# Mutating a minibinder against an Escherichia pilus chaperone

The target is a fimbria/pilus periplasmic chaperone from Escherichia.

Target sequence: MIHILSVMNKSEVFVFYYRFYKSIKKICLAGIYILFAFPSISWAGGIALGATRVIYPSDARQISLSVNNSDEHNRYLIQTWIENDAGSKTEDFIVTPPLFVSNPKTENMLRIIYTGEDVPHDRERLYWLNNKAIPSVNKDEIKDNNVLQIAVLARIKLFVRPAGLSEKSADAPSRLTFSRSNGLLKINNASAFYVTLVNMSINDKKLDTAMVPPKSSIMVNLPKGVTVGKLSYQTINDYGANTPVTQVKIN

Starting binder: MSLRFESGDQQREFFFFFKFKGNDFEVTFKFEFGGKLYFVKLKAHLNDDNEVSFYIDSASFKFE

Predicted structure:
Amino acid sequence: MIHILSVMNKSEVFVFYYRFYKSIKKICLAGIYILFAFPSISWAGGIALGATRVIYPSDARQISLSVNNSDEHNRYLIQTWIENDAGSKTEDFIVTPPLFVSNPKTENMLRIIYTGEDVPHDRERLYWLNNKAIPSVNKDEIKDNNVLQIAVLARIKLFVRPAGLSEKSADAPSRLTFSRSNGLLKINNASAFYVTLVNMSINDKKLDTAMVPPKSSIMVNLPKGVTVGKLSYQTINDYGANTPVTQVKIN
Amino acid sequence: MSLRFESGDQQREFFFFFKFKGNDFEVTFKFEFGGKLYFVKLKAHLNDDNEVSFYIDSASFKFE
């Protein structure tokens, strides 16, 4: 039996049934499903990072990031690592501790240290911070019951920001320019900062979230039938908050 | 098996590990992400050859 995950279309969440279906195909047998011991809803999300994005000043010796366990009962094994912008594990950082146990209702601090080569002095570089929380189970609890463990990977942006930039990150959204060509929207970012655009629409038709690297452009698809219109969008600031809505006329 | 969600700046991936007492398993779990509270019902079956099959029976969300 195959079910489609239905998600409201507010800007983001996809279900890739093809991957899931393909994975099941070699294993799955049709069967009778019987409700077991845990009719209640389990919570999968007691671990929170202290930020939804991290800014690393290039002249900082280190930075800190909190890991909070708001779960009243569960311990988690926490693993943290950093990847480059291509999604490969990198040696450009040291994270301490890279592995630890987070007890219920506690907060732990990560230390993040850049050890890579000199970055360009004129623009941000992107890395990804990964934080994986693996729940701990009591041996006595698992002996007599069906058990589901849910590990959660949180993946957030980590920007290495050069010291001494003449522009401020808060002004980077104002340095975006937009043009239309052949059913595509070109988004140009003249700033030294990565700019993430969210809640984009043109003529009330939604566009996907986009990130524009510093001093570069990207092309995104316009909704079908759009030739001219008013683009509406927000960006994400250094604190992970949405900026006020901006509107721009697209010709 | 995993499920991946993206919202704004963040990505979240859930990895599921099953330990069976019998041959069938059903559970609902919830989580918050991107201003939504999700509810996901999983069903899983362990056959006589110790092969596991599973699927998402239903999923829904509410705005926070």

None of these binders was made or assayed, and every structure and binding effect described here is a computed prediction.

## Step 1: Ile56→Glu

Binder Ile56, on strand 5, has no consistent contact with the target. Versus the starting design, Ile56→Glu is predicted to bind worse.

The glutamate finds no partner either, but the binder shifts: its Phe14 leaves target Ala44, and its Thr28 leaves target Ile41 and Ser42. A charge in place of a hydrophobic side chain may disturb the binder's own packing. The starting sequence remains the working design.

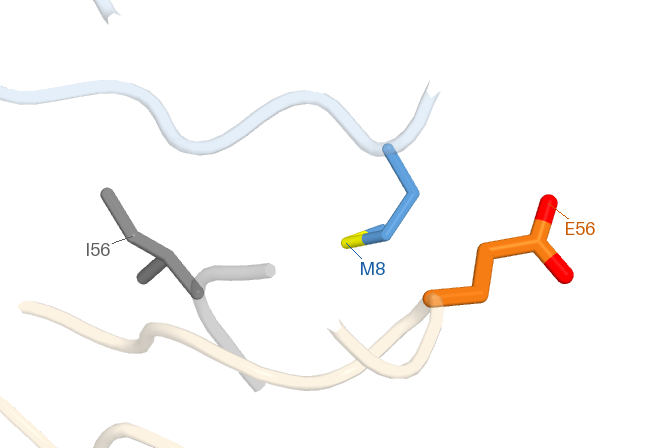
Ile56→Glu with target Met8, showing the old side chain in gray, the new one in orange and the target in blue. Dashes in these pictures mark polar contacts in a single prediction; the text follows the consensus of the predictions, so the two can differ.

## Step 2: Arg12→Gln and Phe16→Gln

On binder strand 2, Arg12 rests against target Val152 and Ala154, and Phe16 against target Leu148 and Ile150. Together, the mutations are expected to render the binder far less potent at binding than the working design.

The variant cannot be placed reliably and is dropped. Putting a polar amide opposite leucine and isoleucine is a plausible cause, but the two mutations are not separated.

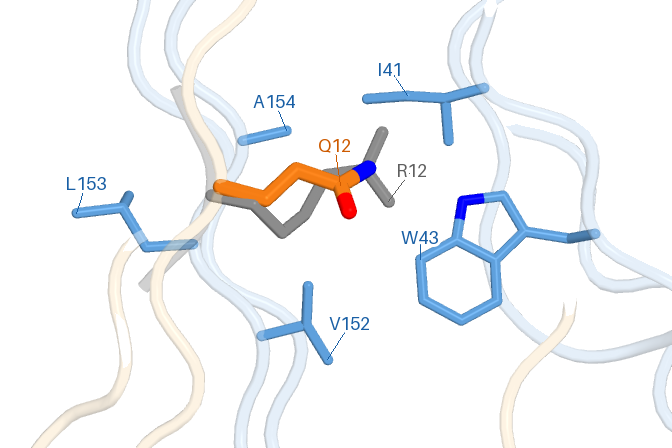
Arg12→Gln with target Ile41, Trp43, Val152, Leu153 and Ala154.

## Step 3: Tyr55→Phe

Binder Tyr55, on strand 5, leans on target Phe20. Following Tyr55→Phe, the target is predicted to be bound about as well as by the working design.

The pose moves, Phe55 holds no lasting contact, and binder Asp9 loses its hydrogen bond to target Thr196. Neither lost interaction seems decisive. Tyr55 stays.

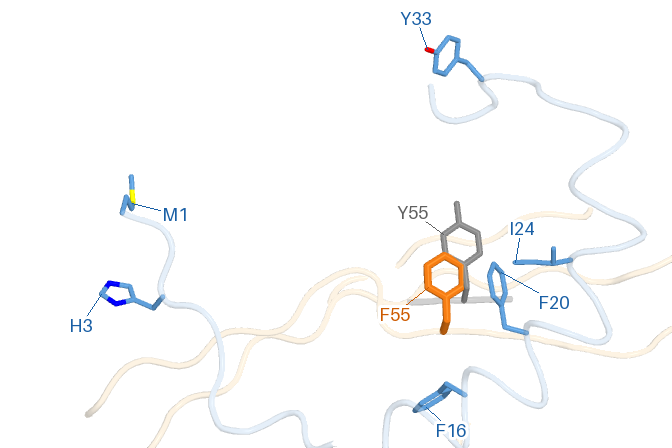
Tyr55→Phe with target residues including Phe16, Phe20 and Ile24.

## Step 4: Phe25→Met

Phe25, on binder strand 3, lies against target Asn146, Val147 and Leu148. In the model, Phe25→Met strengthens binding to the target.

Methionine keeps Asn146 and Val147 but gives up Leu148, and as the pose adjusts, binder Lys30 leaves target Ile41. These losses do not explain a gain, though a slim, flexible side chain may settle more easily than a rigid ring where the target's loop becomes a strand. Met25 enters the working design.

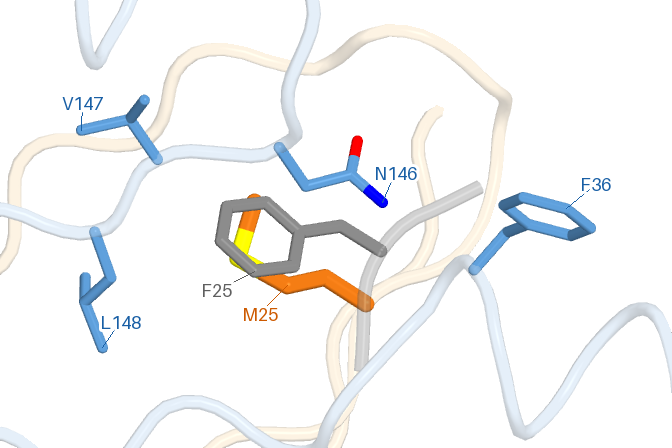
Phe25→Met with target Phe36, Asn146, Val147 and Leu148.

## Step 5: Phe29→Ile

Further along strand 3, binder Phe29 spans target Ser42 and Ile150. Phe29→Ile weakens the predicted affinity.

Isoleucine reaches only Ile150. New contacts from binder Asp9 to target Arg53 and from binder Lys19 to target Ile142 do not compensate. The ring probably helps by bridging two separate stretches of the target, and it is retained.

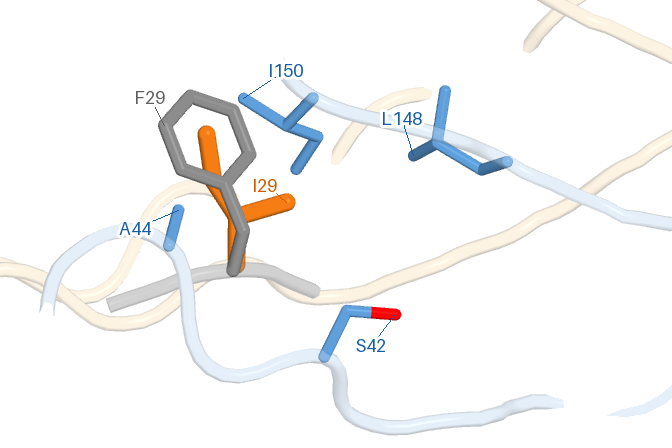
Phe29→Ile with target Ser42, Ala44, Leu148 and Ile150.

## Step 6: Asp24→Gln

Binder Asp24, early in strand 3, hydrogen-bonds to target Asn146 through its backbone. Judged against the working design, Asp24→Gln confers essentially no change in computed binding.

Glutamine makes the same bond, while a shift brings binder Phe29 onto target Ala44. A main-chain interaction presumably cares little which of these side chains is attached. Asp24 stays.

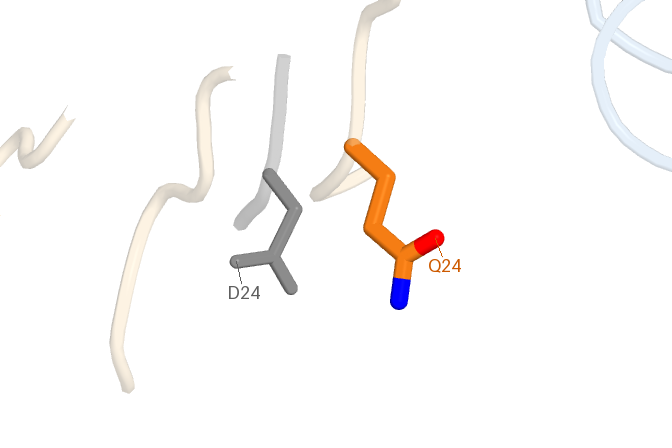
Asp24→Gln, with no target residue near enough to be drawn.

## Step 7: Arg12→Lys and Phe14→Ile

On strand 2, binder Arg12 now touches target Ala154, while Phe14 sits among target Ala44, Ile150 and Val152. Versus the working design, the double mutant is predicted to bind worse.

Lys12 contacts target Val152 and Ala154, but Ile14 only grazes target Ile150, Ala151 and Val152. The binder moves, its Thr28 losing backbone bonds to target Ser40 and Ser42 and its Phe29 leaving Ser42. A short, β-branched side chain may fill the Phe14 site poorly, although the lysine could share the blame. Neither mutation is kept.

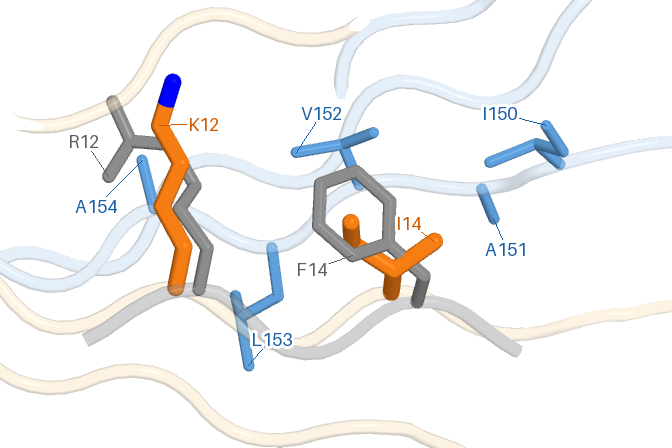
Arg12→Lys and Phe14→Ile with target Ile150 through Ala154.

## Step 8: Phe14→Leu and Lys30→Pro

Binder Phe14 contacts target Ala44, Ile150 and Val152. Lys30, on binder strand 3, pairs its backbone with target Ser42 and Ala44 and lies against Trp43. The two mutations are expected to leave the binder about as potent at binding as the working design.

Leu14 holds Ile150 and Val152. Pro30, which has no amide hydrogen, loses the backbone pairing but keeps Trp43. In the shifted pose, binder Lys21 gains packing with target Asn146, and binder Phe29 with Trp43.

The Thr28 and Phe29 losses of step 7 recur here, so they are unlikely to explain that result alone. Leucine may simply fit position 14 better than isoleucine, though the accompanying mutations differ. The working design is unchanged.

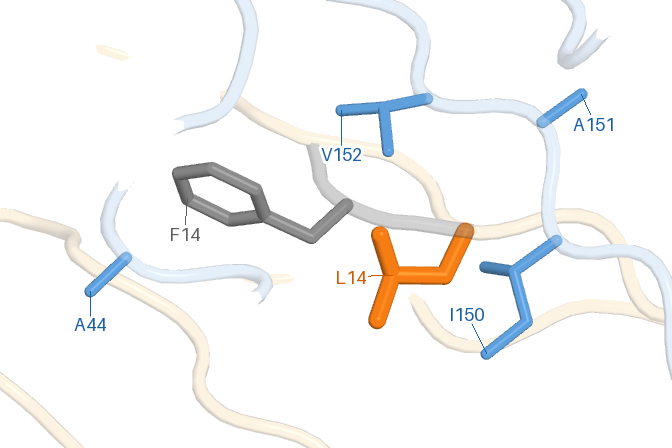
Phe14→Leu with target Ala44, Ile150, Ala151 and Val152.

## Step 9: Glu13→Phe and Lys30→Phe

Binder Glu13, on strand 2, pairs its backbone with target Leu153. Binder Lys30 does likewise with target Ser42 and Ala44, and touches Trp43. Following both mutations, the target is predicted to be bound far worse than by the working design.

No trustworthy pose emerges, so contacts cannot tell us why. Trading two charges for bulky rings might upset the sheet or its docking, but neither mutation can be singled out. Both are discarded.

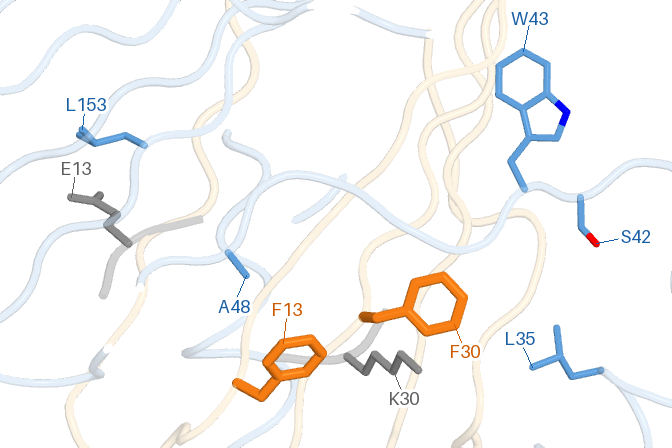
Glu13→Phe and Lys30→Phe with target residues including Ser42, Trp43 and Leu153.

## Step 10: Gln11→Glu and Gly22→Ser

Binder Gln11, on strand 2, lies along target Arg155, with backbone and side-chain hydrogen bonds to it. Gly22, in a binder loop, bonds through its backbone to target Asn146. In the model, these mutations leave binding about as it is.

Glu11 forms a salt bridge with Arg155, and Ser22 adds a hydrogen bond to Asn146. Binder Lys30 regains target Ile41, while binder Thr28 loses its bond to target Ser40. The new polar interactions may only repay the cost of shedding water. Neither mutation is carried forward.

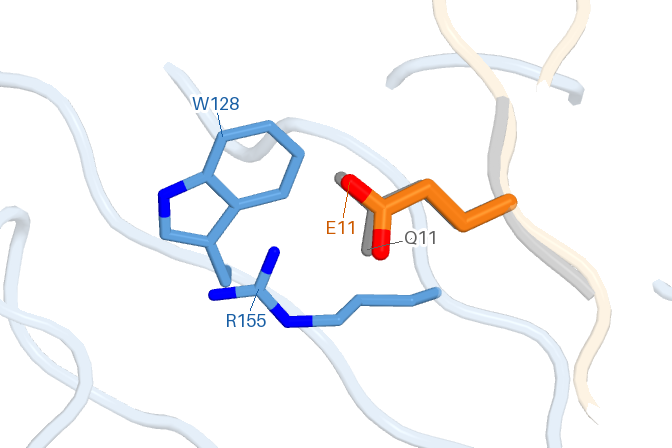
Gln11→Glu with target Trp128 and Arg155.

## Step 11: Phe18→Ile and Lys21→Thr

Binder Phe18, on strand 2, contacts target Leu148. In the loop beyond, Lys21 lies across target Asp144 and Asn145 and hydrogen-bonds to Asp144 and Asn146. The pair weakens predicted affinity.

Ile18 still touches Leu148, while Thr21 loses Asp144 and bonds more extensively to Asn146. The pose shifts, adding some packing along binder strand 3 but separating binder Phe14 from target Ala44 and binder Thr28 from target Ser40. Either the lysine's reach or the ring's bulk could be what is missed, and both residues stay.

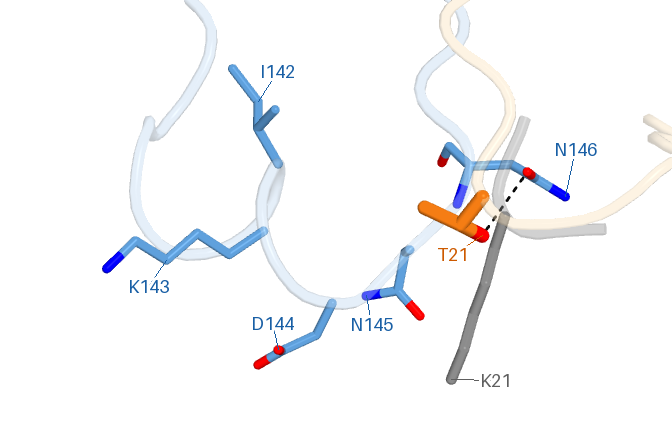
Lys21→Thr with target Ile142 through Asn146.

## Step 12: Glu32→Pro

Binder Glu32, late in strand 3, rests on target Trp43. Judged against the working design, Glu32→Pro confers improved binding in the prediction.

Proline touches both Trp43 and target Gly45. Binder Lys30 picks up target Ile41, and binder Lys21 loses its packing with target Asp144. Proline's nonpolar ring probably suits the indole better than a carboxylate does, and it may also steady the backbone. Pro32 joins Met25 in the working design.

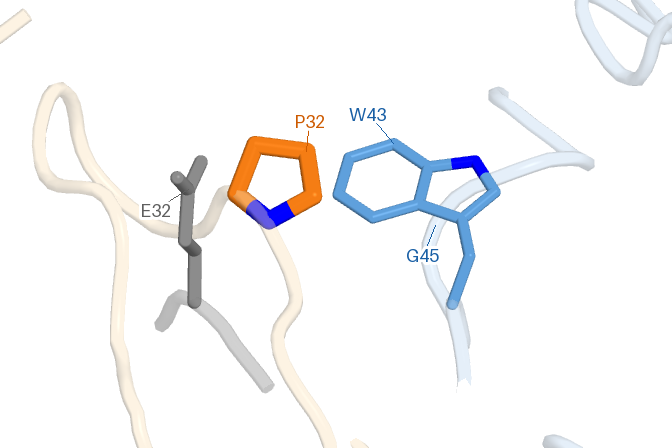
Glu32→Pro with target Trp43 and Gly45.

## Step 13: Lys30→Ser

Binder Lys30 now touches target Ile41 and Trp43, its backbone still paired with Ser42 and Ala44. Versus the working design, Lys30→Ser is predicted to bind about equally well.

Serine keeps all of these but Ile41, and a shift returns binder Lys21 to target Asp144. The lysine's length and charge appear dispensable, but the mutation is not adopted at this step.

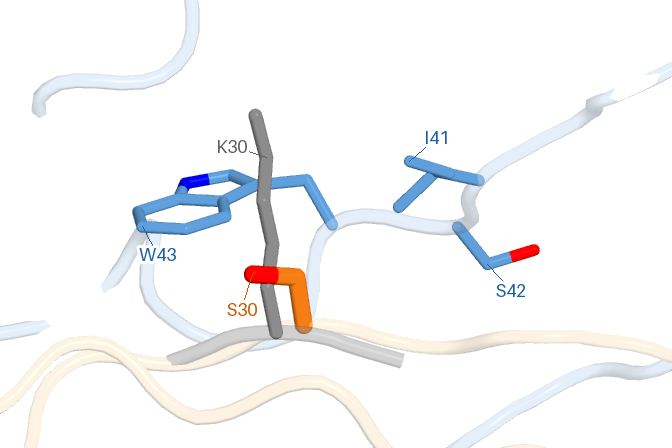
Lys30→Ser with target Ile41, Ser42 and Trp43.

## Step 14: Lys30→Ser and Ile56→Val

Binder Lys30 starts from the same contacts along target Ile41 to Ala44, and binder Ile56, on strand 5, by now touches the target's Phe16. Together, the mutations are expected to render the binder more potent at binding than the working design.

Ser30 behaves as before, and the pose again shifts, with binder Lys21 meeting target Asp144. Val56 has no persistent target contact. Since serine alone is neutral, valine appears to make the difference, at least alongside Ser30. The contacts do not explain it, though a smaller side chain that stays hydrophobic, unlike the glutamate of step 1, may suit the binder's own packing. Both mutations are kept.

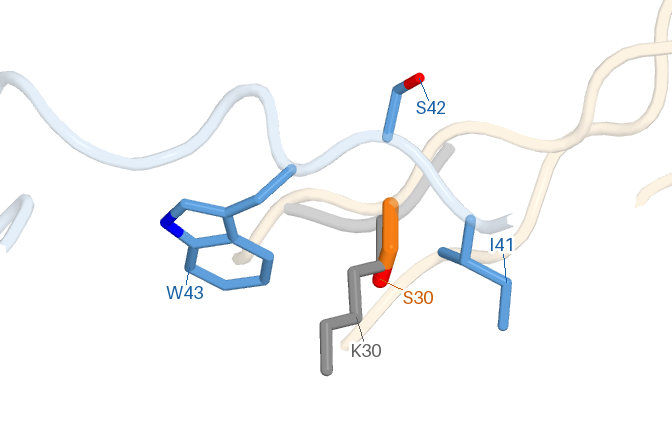
Lys30→Ser in the double mutant, with target Ile41, Ser42 and Trp43.

## Step 15: Met25→Ile

Binder Met25, on strand 3, lies against target Asn146 and Val147. Following Met25→Ile, the target is predicted to be bound less well than by the working design.

The binder shifts, and isoleucine reaches only Asn146. Taken with step 4, this suggests that the site prefers a flexible, unbranched chain to either a ring or a β-branch. Met25 stays.

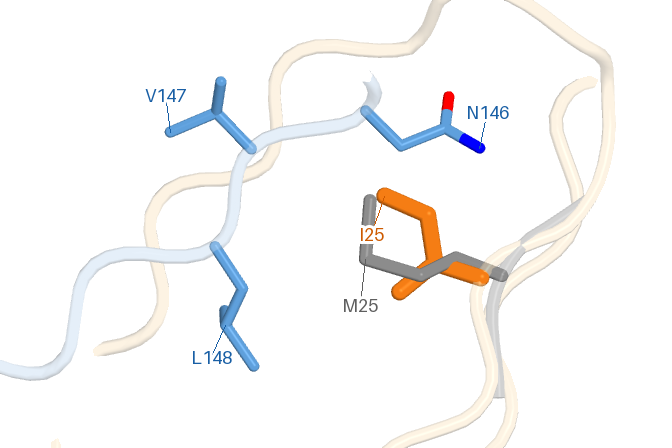
Met25→Ile with target Asn146, Val147 and Leu148.

## Step 16: Phe16→Asp

Binder Phe16, on strand 2, covers target Leu148 and Ile150. In the model, Phe16→Asp greatly weakens binding.

The variant has no dependable placement and is dropped. Aspartate would remove the ring's packing and press a charge against a hydrophobic surface. This single mutation also makes it more plausible that losing Phe16 contributes to the result of step 2.

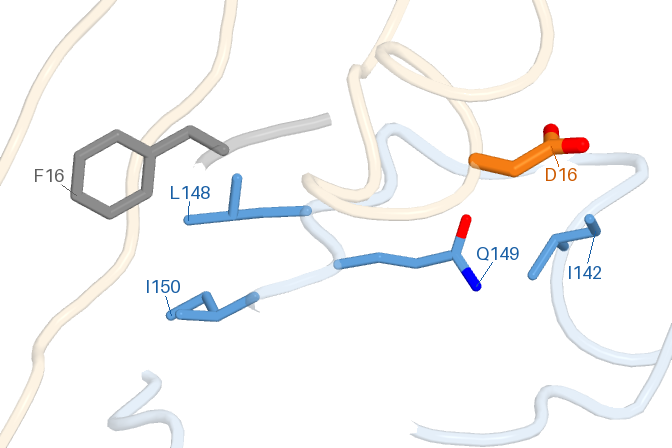
Phe16→Asp with target Ile142, Leu148, Gln149 and Ile150.

## The final design and what the target favors

The best design comes from step 14 and carries Phe25→Met, Lys30→Ser, Glu32→Pro and Ile56→Val. Its interface is modelled with confidence, and it is predicted to bind far better than the start.

Final binder: MSLRFESGDQQREFFFFFKFKGNDMEVTFSFPFGGKLYFVKLKAHLNDDNEVSFYVDSASFKFE

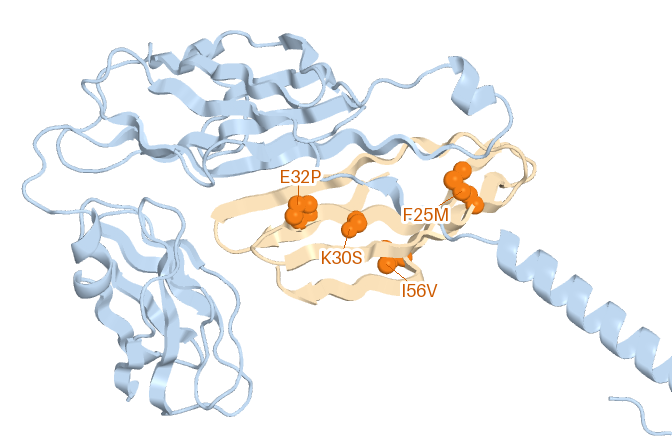
The final complex, with the target in pale blue, the binder in pale orange and the side chains that differ from the start as orange spheres.

The predictions favor a binder that pairs backbone to backbone with two stretches of the target. Binder residues 11, 13, 15, 17 and 19 run along the target from Arg155 to Val147, while binder residues 28 and 30 pair with target Ser42 and Ala44. At the ends of strand 2, binder Asp9 forms salt bridges with target Arg53 and Lys157, and binder Lys21 lies across the target's Asp144 to Asn146 loop.

Between these polar ends, the favored designs cover target Leu148, Ile150 and Val152 with large hydrophobic side chains. Phenylalanine is preferred over the alternatives tried at binder positions 16 and 29. It also serves at 14 and 18, where the evidence comes only from paired mutations and leucine looks tolerable at 14. Elsewhere in the binder, the predictions favor flexible methionine at 25, proline at 32 against target Trp43, and valine at 56 together with serine at 30.

They argue against polar or charged residues at binder position 16, glutamate at 56, isoleucine at 25 or 29, and phenylalanines at 13 and 30 together. Extra polar bonds from positions 11 and 22 bring no predicted gain, so nonpolar fit around the paired strands looks the more promising thing to refine.